Designing a minibinder against a Caulobacterales response regulator

The starting design is an 87-residue minibinder that lays two helices against a response regulator from Caulobacterales.

Target sequence: MTAAAPLDVLIVEDEVLLAFELGFLVRESGCREVGHAMTSEEAVELARSLTPDLALVDVHLRDGPTGVEVARRIAQDCGAVVLFMTANVKRLPADFAGACGVIGKPYSEHAVKMALIFLQACLRDGQAPGPPPLGLTLSPAFQDRWGGMAQAG

Starting sequence: SVEIIMEFVLAGLQLAAKAKKKGKKAVKTAKEILKAYLKNALKRDGDPKDYEEYKKKAIELYEEYKKEHGKDEDIEELIEELLELFN

This is the structural model for those sequences.
């Protein structure tokens, strides 16, 4: 069995400790962190130049609550899968701005690792390895795609 | 600002301490993350006029680390590497 190439991950988070912890968890989960952004303009520029497979995006960034627009631009224009990481899950638009899902803050290391492992399998295999892990809520569009064994309720 | 730069130093020390429990490869990874993020933070938010204060505060943070966790050669090496970024 041949190891697959690591997914390229962009981190969009302005809280420094969280960004560091995400960077470490990304690496521990077999992914490659390709960049880190703290503002919406920086995030979109890095997504365009680095073409990540996955972007972890907080709604509230240094320049305001601009992460939803970042997610829409990245998902629409860069072809990256976006995962929201935010305290305000209920304030996401109904279409999740084209993102694949959300993890609510506060989150544990375990929840993030399980979500990363799940998303790696979904992206590499085109199907979910099982139900989404606890803490990860898939968007409606991605639930249809990646809700293979069980639908999140 | 000094506060932003010190957030990176503190977060890096916390990440390195956690990585120590996982082994030397994890510590190397934590050091790489901190150095990369701190270099970018210095470009974004740093001011060479404050570099001596960054050094002083980074040393203070390590002294607090030692009180909590004891002396640690890997973390001392990390601090020395960070101080070099402030030159």

Binder helix 1 covers the target's Val16, Leu17, Phe20 and Phe24, with lysines pairing with nearby target glutamates. Helix 2 meets the same two phenylalanines and continues toward target His36, Met38 and Glu42. All structures and binding outcomes here are computer predictions, not measurements. Each design is made from, and compared with, the best one so far, called the template.

Design 1. Gly12, in binder helix 1, only grazes target Phe20. Should I expect Gly12→Met to leave binding intact, or change it? Result: Change it, much for the worse, in the prediction. No reliable bound arrangement emerges. Glycine has no side chain, so methionine probably takes up space needed for a close fit around the target's ring.

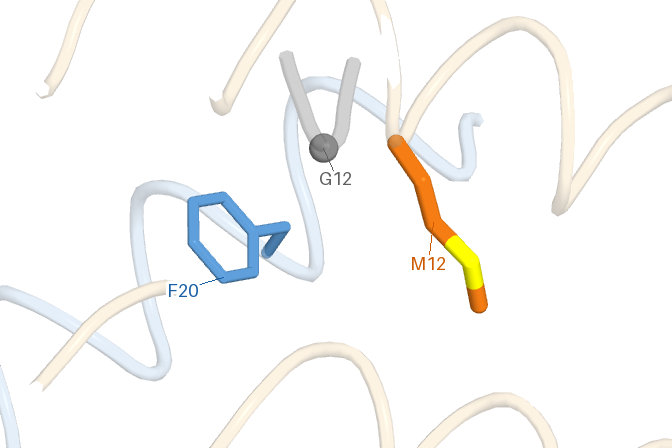
Gly12→Met beside target Phe20, with the old residue in gray, the new one in orange and the target in blue. Throughout, dashed lines are the polar contacts of just the one model drawn; only those that persist from model to model count as bonds in the text.

Design 2. Leu34, in binder helix 2, rests against target Phe20. Should I prioritize Leu34→Ala when choosing which binders to make? Result: Yes; predicted binding rises sharply, and this becomes the template. Alanine hardly reaches Phe20, while binder Phe8 gains contact with target His36. Leucine may have been propping the surfaces apart, so that trimming it lets the binder settle.

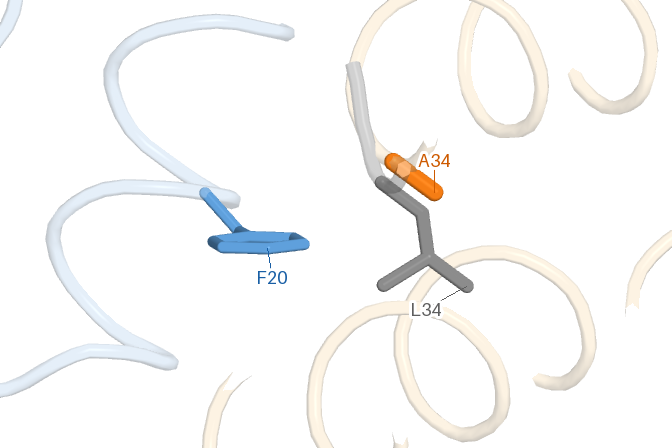
Leu34→Ala beside target Phe20.

Design 3. Binder Gly12 skims target Phe20, and binder Leu15 lies against Phe20 and Glu21. Binder Arg44 forms a salt bridge with target Glu42 and a hydrogen bond to the His36 backbone. How does Gly12→Leu/Leu15→Ala/Arg44→Lys compare with the template? Result: It is predicted to underperform. Leu12 and Ala15 both contact Phe20, and Lys44 keeps the hydrogen bond without the salt bridge. Binder Ala30 gains contact with Phe20, but binder Phe8 and Ala11 lose it, and binder Gln14 leaves target Leu17. Helix 1 seems to shift, though no single mutation can be blamed.

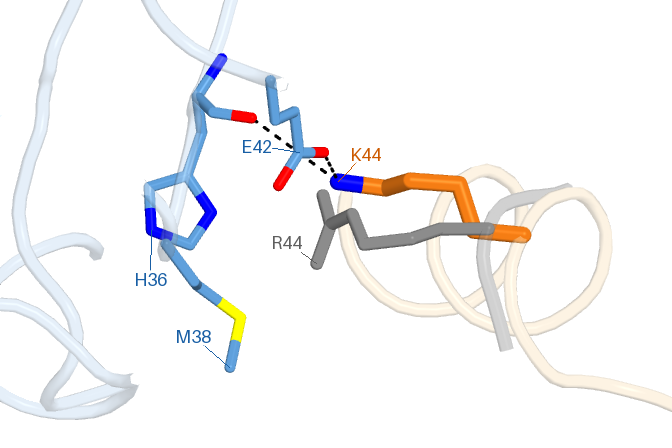
Arg44→Lys with target His36, Met38 and Glu42.

Design 4. Binder Phe8 touches target Val16, Phe20, His36 and Met38; binder Ile33 touches target Phe20, Phe24 and Arg27; and binder Arg44 holds target His36 and Glu42. If Phe8→Trp/Ile33→Glu/Arg44→Val were the only difference from the template, would binding remain the same? Result: No, it is expected to fall steeply. The binder cannot be placed with confidence. A larger ring in a snug site, a charge among nonpolar groups and lost polar bonds could each contribute.

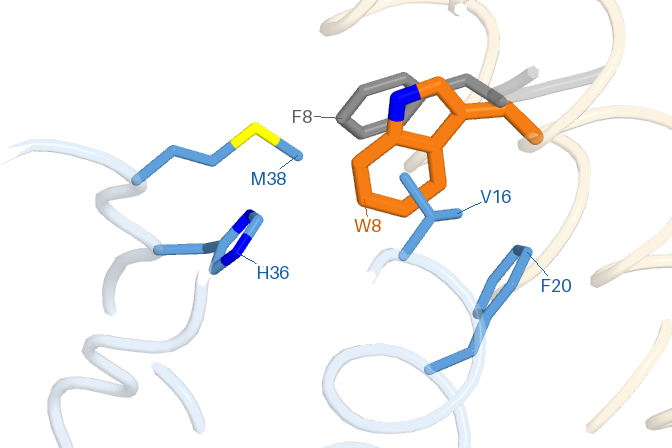
Phe8→Trp among target Val16, Phe20, His36 and Met38.

Design 5. Binder Glu7 leans on target Val16, binder Leu15 on target Phe20 and Glu21, and binder Arg44 bonds to target His36 and Glu42. What verdict describes the predicted effect of Glu7→Pro/Leu15→Ile/Arg44→Met on binding? Result: Decline, and a large one. Pro7 and Ile15 keep the old partners, but Met44 makes neither polar bond, and binder Phe8 loses His36. Those losses may matter, as may proline's tendency to disturb a helix.

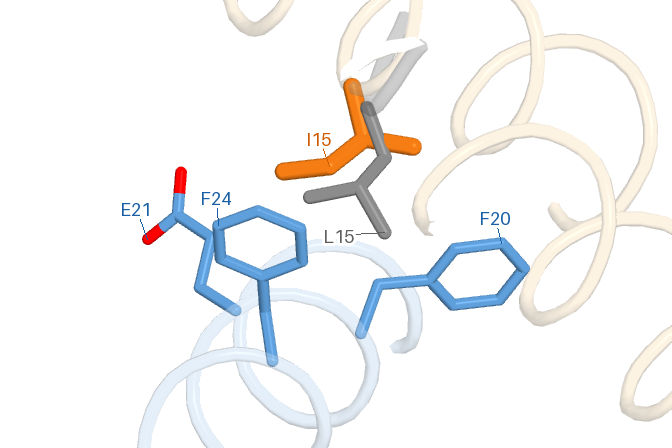
Leu15→Ile with target Phe20, Glu21 and Phe24.

Design 6. Tyr37, in binder helix 2, sits against target Ala19, Phe20, Glu33 and His36, and hydrogen-bonds to Glu33. Should I expect Tyr37→Phe to preserve binding, or alter it? Result: Alter it for the better, as modelled, and this becomes the template. The ring keeps the same neighbors without the hydrogen bond. Perhaps that bond does not repay the cost of taking tyrosine's hydroxyl out of water.

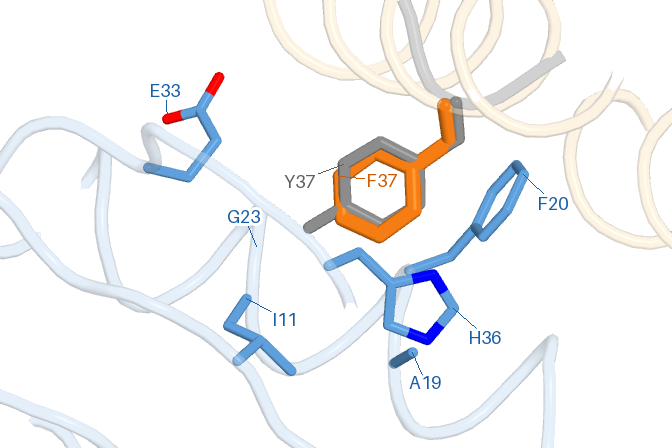
Tyr37→Phe with target Ala19, Phe20, Glu33 and His36.

Design 7. Ala30, in binder helix 2, touches target Phe24. Does Ala30→Ser deserve priority among the binders to make? Result: Not particularly; predicted binding is about the same, and the template stays. Serine meets Phe24 more lightly, but is probably small enough to fit.

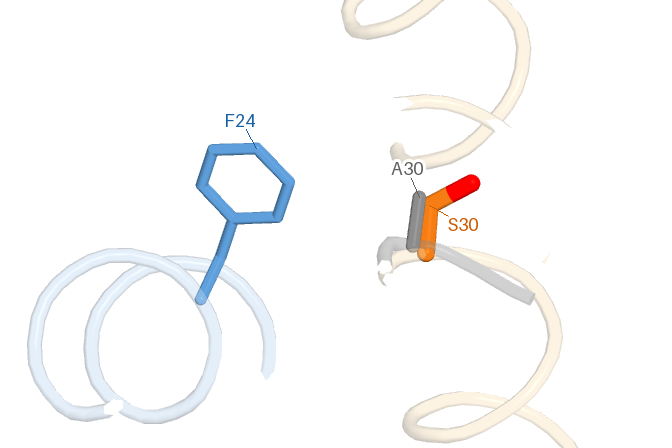
Ala30→Ser beside target Phe24.

Design 8. Glu7, early in binder helix 1, lies against target Val16. How does the charge reversal Glu7→Lys affect this binder? Result: It probably matches the template, which is kept. Lysine only brushes Val16, suggesting that neither this contact nor the sign of the charge matters much.

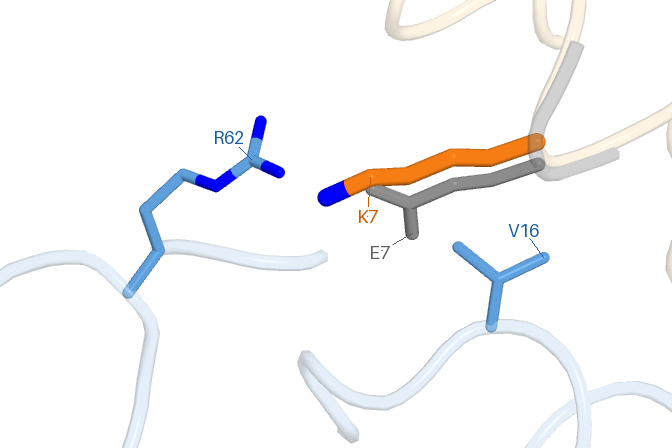
Glu7→Lys with target Val16 and Arg62.

Design 9. Lys22, in binder helix 1, touches target Phe24 and pairs with target Glu28 and Glu109. If Lys22→Arg were the only difference, would binding remain the same? Result: Yes, roughly, by the prediction, so the template stays. Arginine gives up the Phe24 contact but keeps both salt bridges. Either positive side chain seems to suit this acidic edge.

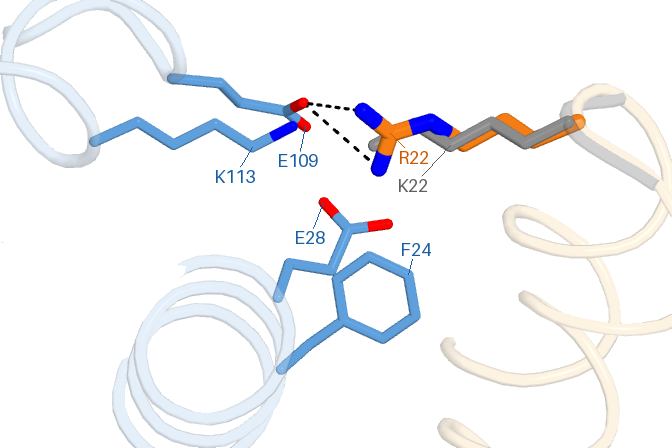
Lys22→Arg with target Phe24, Glu28, Glu109 and Lys113.

Design 10. Binder Leu15, Lys22 and Ala30 all touch target Phe24. Leu15 also meets target Phe20 and Glu21, while Lys22 pairs with target Glu28 and Glu109. What is the predicted consequence of Leu15→Lys/Lys22→Phe/Ala30→Leu for binding? Result: Decline, by a wide margin. There is no trustworthy complex to inspect. Burying a charge, removing salt bridges and crowding a small site are all plausible causes.

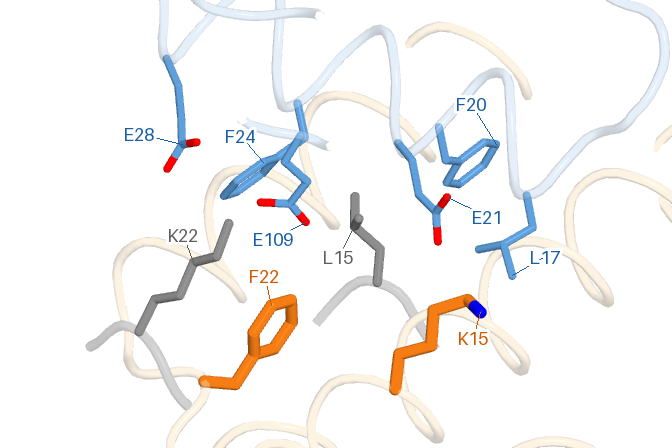
Leu15→Lys and Lys22→Phe, laid onto the template's pose, near target Phe20, Glu21, Phe24, Glu28 and Glu109.

Design 11. Binder Glu7 touches target Val16, binder Glu32 pairs with target Arg27, and binder Phe37 nestles among target Ala19, Phe20, Glu33 and His36. Should I expect Glu7→Lys/Glu32→Met/Phe37→Arg to leave binding intact, or change it? Result: Change it; predicted binding is far worse. Met32 touches Arg27 without a salt bridge. Arg37 bonds to target Glu33 and the Ala19 backbone, but brings its positive charge close to Arg27. Binder Phe8 loses target His36, and binder Ile33 loses target Gly23. Since Glu7→Lys alone is neutral, suspicion falls on the other two mutations.

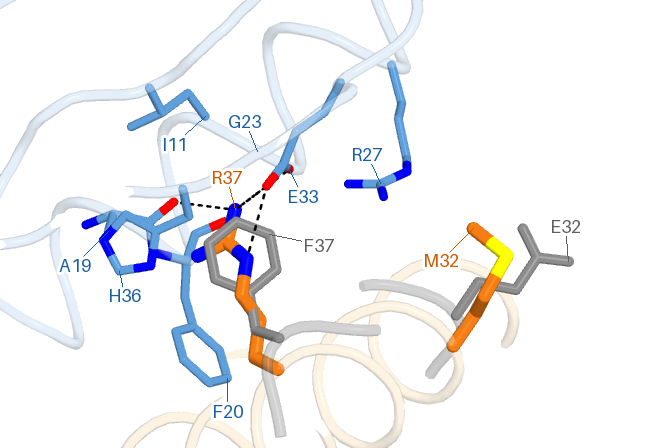
Phe37→Arg and Glu32→Met with target Ala19, Phe20, Arg27, Glu33 and His36.

Design 12. Binder Gly12 still makes only glancing contact with target Phe20. Should I prioritize Gly12→Leu on its own? Result: No; computed binding falls sharply. Leucine does press on Phe20, but binder Ile33 loses that ring and binder Lys22 loses target Phe24. The added bulk probably acts as a wedge, gaining a local contact at the expense of the wider fit.

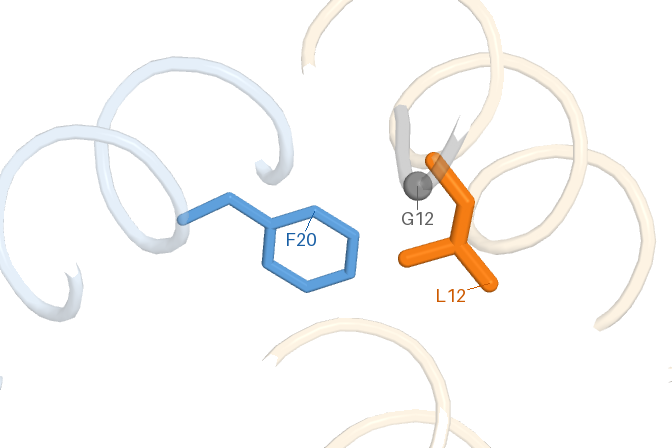
Gly12→Leu beside target Phe20.

Design 13. Gln14, in binder helix 1, rests on target Leu17. How does Gln14→Phe measure up against the template? Result: It probably matches it, and is not carried forward. The ring scarcely reaches Leu17, while binder Phe37 picks up target Gly23. Position 14 seems too peripheral to reward a larger nonpolar group.

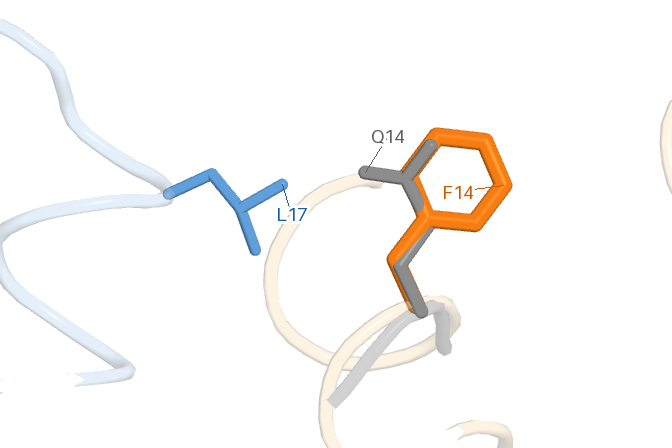
Gln14→Phe beside target Leu17.

Design 14. Binder Gly12 grazes target Phe20, binder Thr29 touches target Phe24 and Arg27, and binder Arg44 bonds to target His36 and Glu42. With Gly12→Val/Thr29→Ile/Arg44→Asp as the only difference, would binding hold steady? Result: No, it is predicted to drop greatly. No dependable binding position is found. Valine probably crowds position 12, and aspartate may repel Glu42, but their effects cannot be separated from that of Ile29.

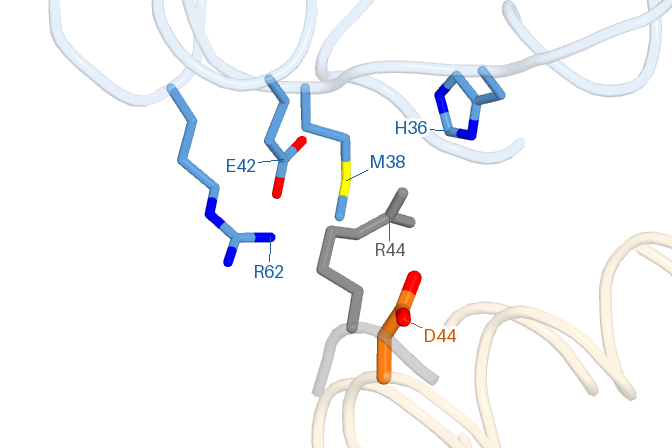
Arg44→Asp with target His36, Met38, Glu42 and Arg62.

Design 15. Glu32, in binder helix 2, forms a salt bridge with target Arg27. Which word sums up the expected effect of Glu32→Leu on binding? Result: Decline. Leucine barely reaches Arg27, and binder Lys22 slips off target Phe24. With only one mutation involved, this suggests that the charge pair is useful.

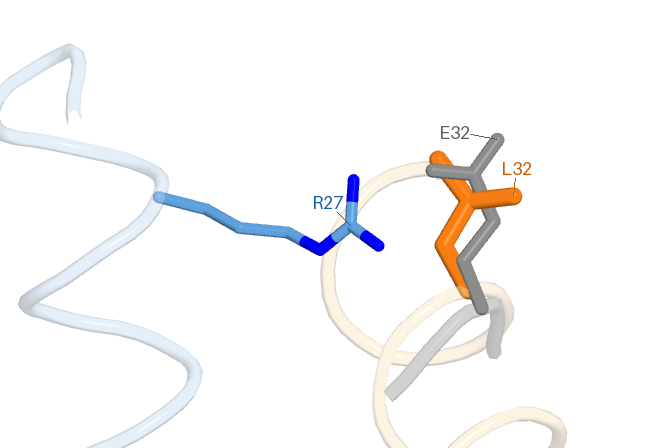
Glu32→Leu beside target Arg27.

Design 16. Binder Glu7 meets target Val16, binder Lys18 pairs with target Glu21, and binder Phe37 contacts target Ala19, Phe20, Glu33 and His36. Should I expect Glu7→His/Lys18→Arg/Phe37→Val to leave binding as it is, or change it? Result: Change it, with a far poorer prediction. The modelled complex is too uncertain to read. Valine may leave much of the ring's site empty, although the other mutations could share the blame.

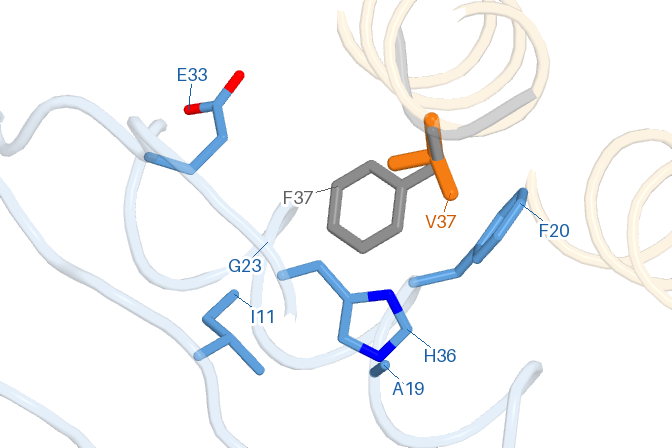
Phe37→Val, laid onto the template's pose, near target Ala19, Phe20, Glu33 and His36.

Design 17. Binder Glu7, Gln14 and Ala30 touch target Val16, Leu17 and Phe24, respectively. Should Glu7→Arg/Gln14→Met/Ala30→Thr be a priority to make? Result: No; predicted binding falls a long way. Each new side chain only skims its partner, and binder Ala11 loses Val16. Branched threonine may fit poorly where alanine and serine do, but similar loosening at these positions is harmless in single mutations, so the contacts do not explain so large a drop.

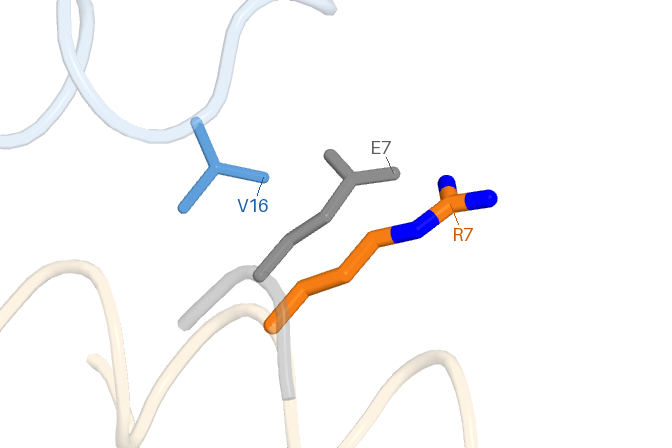
Glu7→Arg beside target Val16.

Design 18. Binder Ala34 sits just within reach of target Phe20. How does Ala34→Gly compare with the template? Result: It probably performs about equally, and alanine is kept. Glycine also brushes Phe20, which supports the idea that this position mainly needs to leave room.

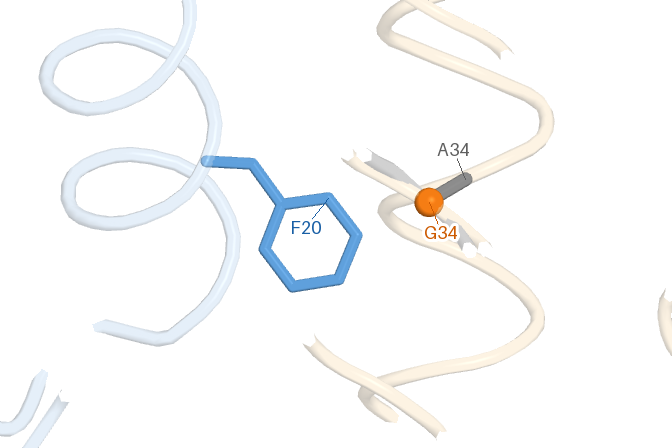
Ala34→Gly beside target Phe20.

Design 19. The binder's Ala19, in helix 1, grazes target Phe24, while its Ala36 and Asp45, in helix 2, have no consistent target partner in the template. If Ala19→Met/Ala36→Glu/Asp45→Tyr were the only difference, would binding remain the same? Result: No, it is predicted to increase, and this becomes the template. Met19 packs against Phe24, Glu36 just reaches target Arg27, and Tyr45 lies on target Met38 and Glu42, hydrogen-bonding to the latter. Binder Arg44 gains a salt bridge with target Glu45 but loses its bond to the His36 backbone, and binder Thr29 and Ile33 lose target Arg27 and Gly23, respectively. The new packing probably outweighs these losses, though no one mutation can be credited.

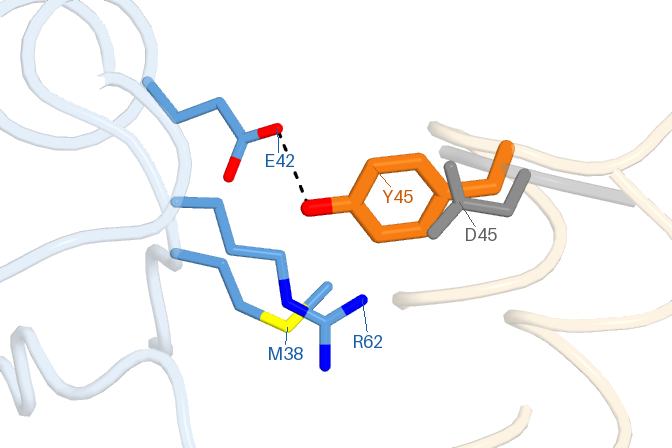
Asp45→Tyr with target Met38, Glu42 and Arg62.

The best design overall is design 19, which carries Ala19→Met/Leu34→Ala/Ala36→Glu/Tyr37→Phe/Asp45→Tyr relative to the start. Its predicted binding is far better than the starting design's, and its interface is modelled with confidence.

Final sequence: SVEIIMEFVLAGLQLAAKMKKKGKKAVKTAKEIAKEFLKNALKRYGDPKDYEEYKKKAIELYEEYKKEHGKDEDIEELIEELLELFN

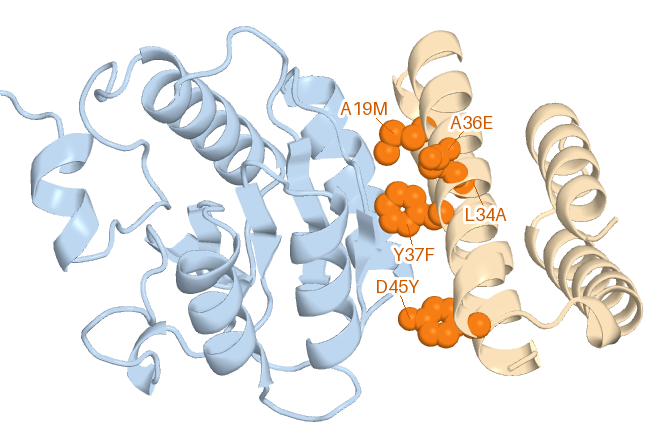
The whole final complex, with the target in pale blue, the binder in pale orange and the side chains that differ from the start as orange spheres.

What does this target want from a binder? The predictions favor a close-fitting nonpolar surface around target Phe20 and Phe24. Binder Phe8, Ala11, Leu15, Ile33 and Phe37 surround the first ring, and binder Met19, Ala26, Thr29 and Ile33 cover the second. Leaving room appears as important as making contact: glycine is favored at binder position 12, alanine or glycine at 34, and alanine or serine at 30. At position 37, phenylalanine is preferred to tyrosine.

Around that core, the predictions favor complementary charges. Binder Lys18 and a lysine or arginine at 22 face the acidic edge around target Glu21 and Glu109, binder Glu32 pairs with target Arg27, and binder Arg44 sits by target Glu42 and Glu45. Binder Met19, Glu36 and Tyr45 are supported as a group, while positions 7 and 14 tolerate the single mutations tried without gaining from them.

The clearest things to avoid are bulk at binder positions 12 and 34 and loss of the acid at 32. Charges at core positions 15, 33 and 37, and a small side chain at 37, also look unfavorable, though that evidence comes only from designs with several mutations.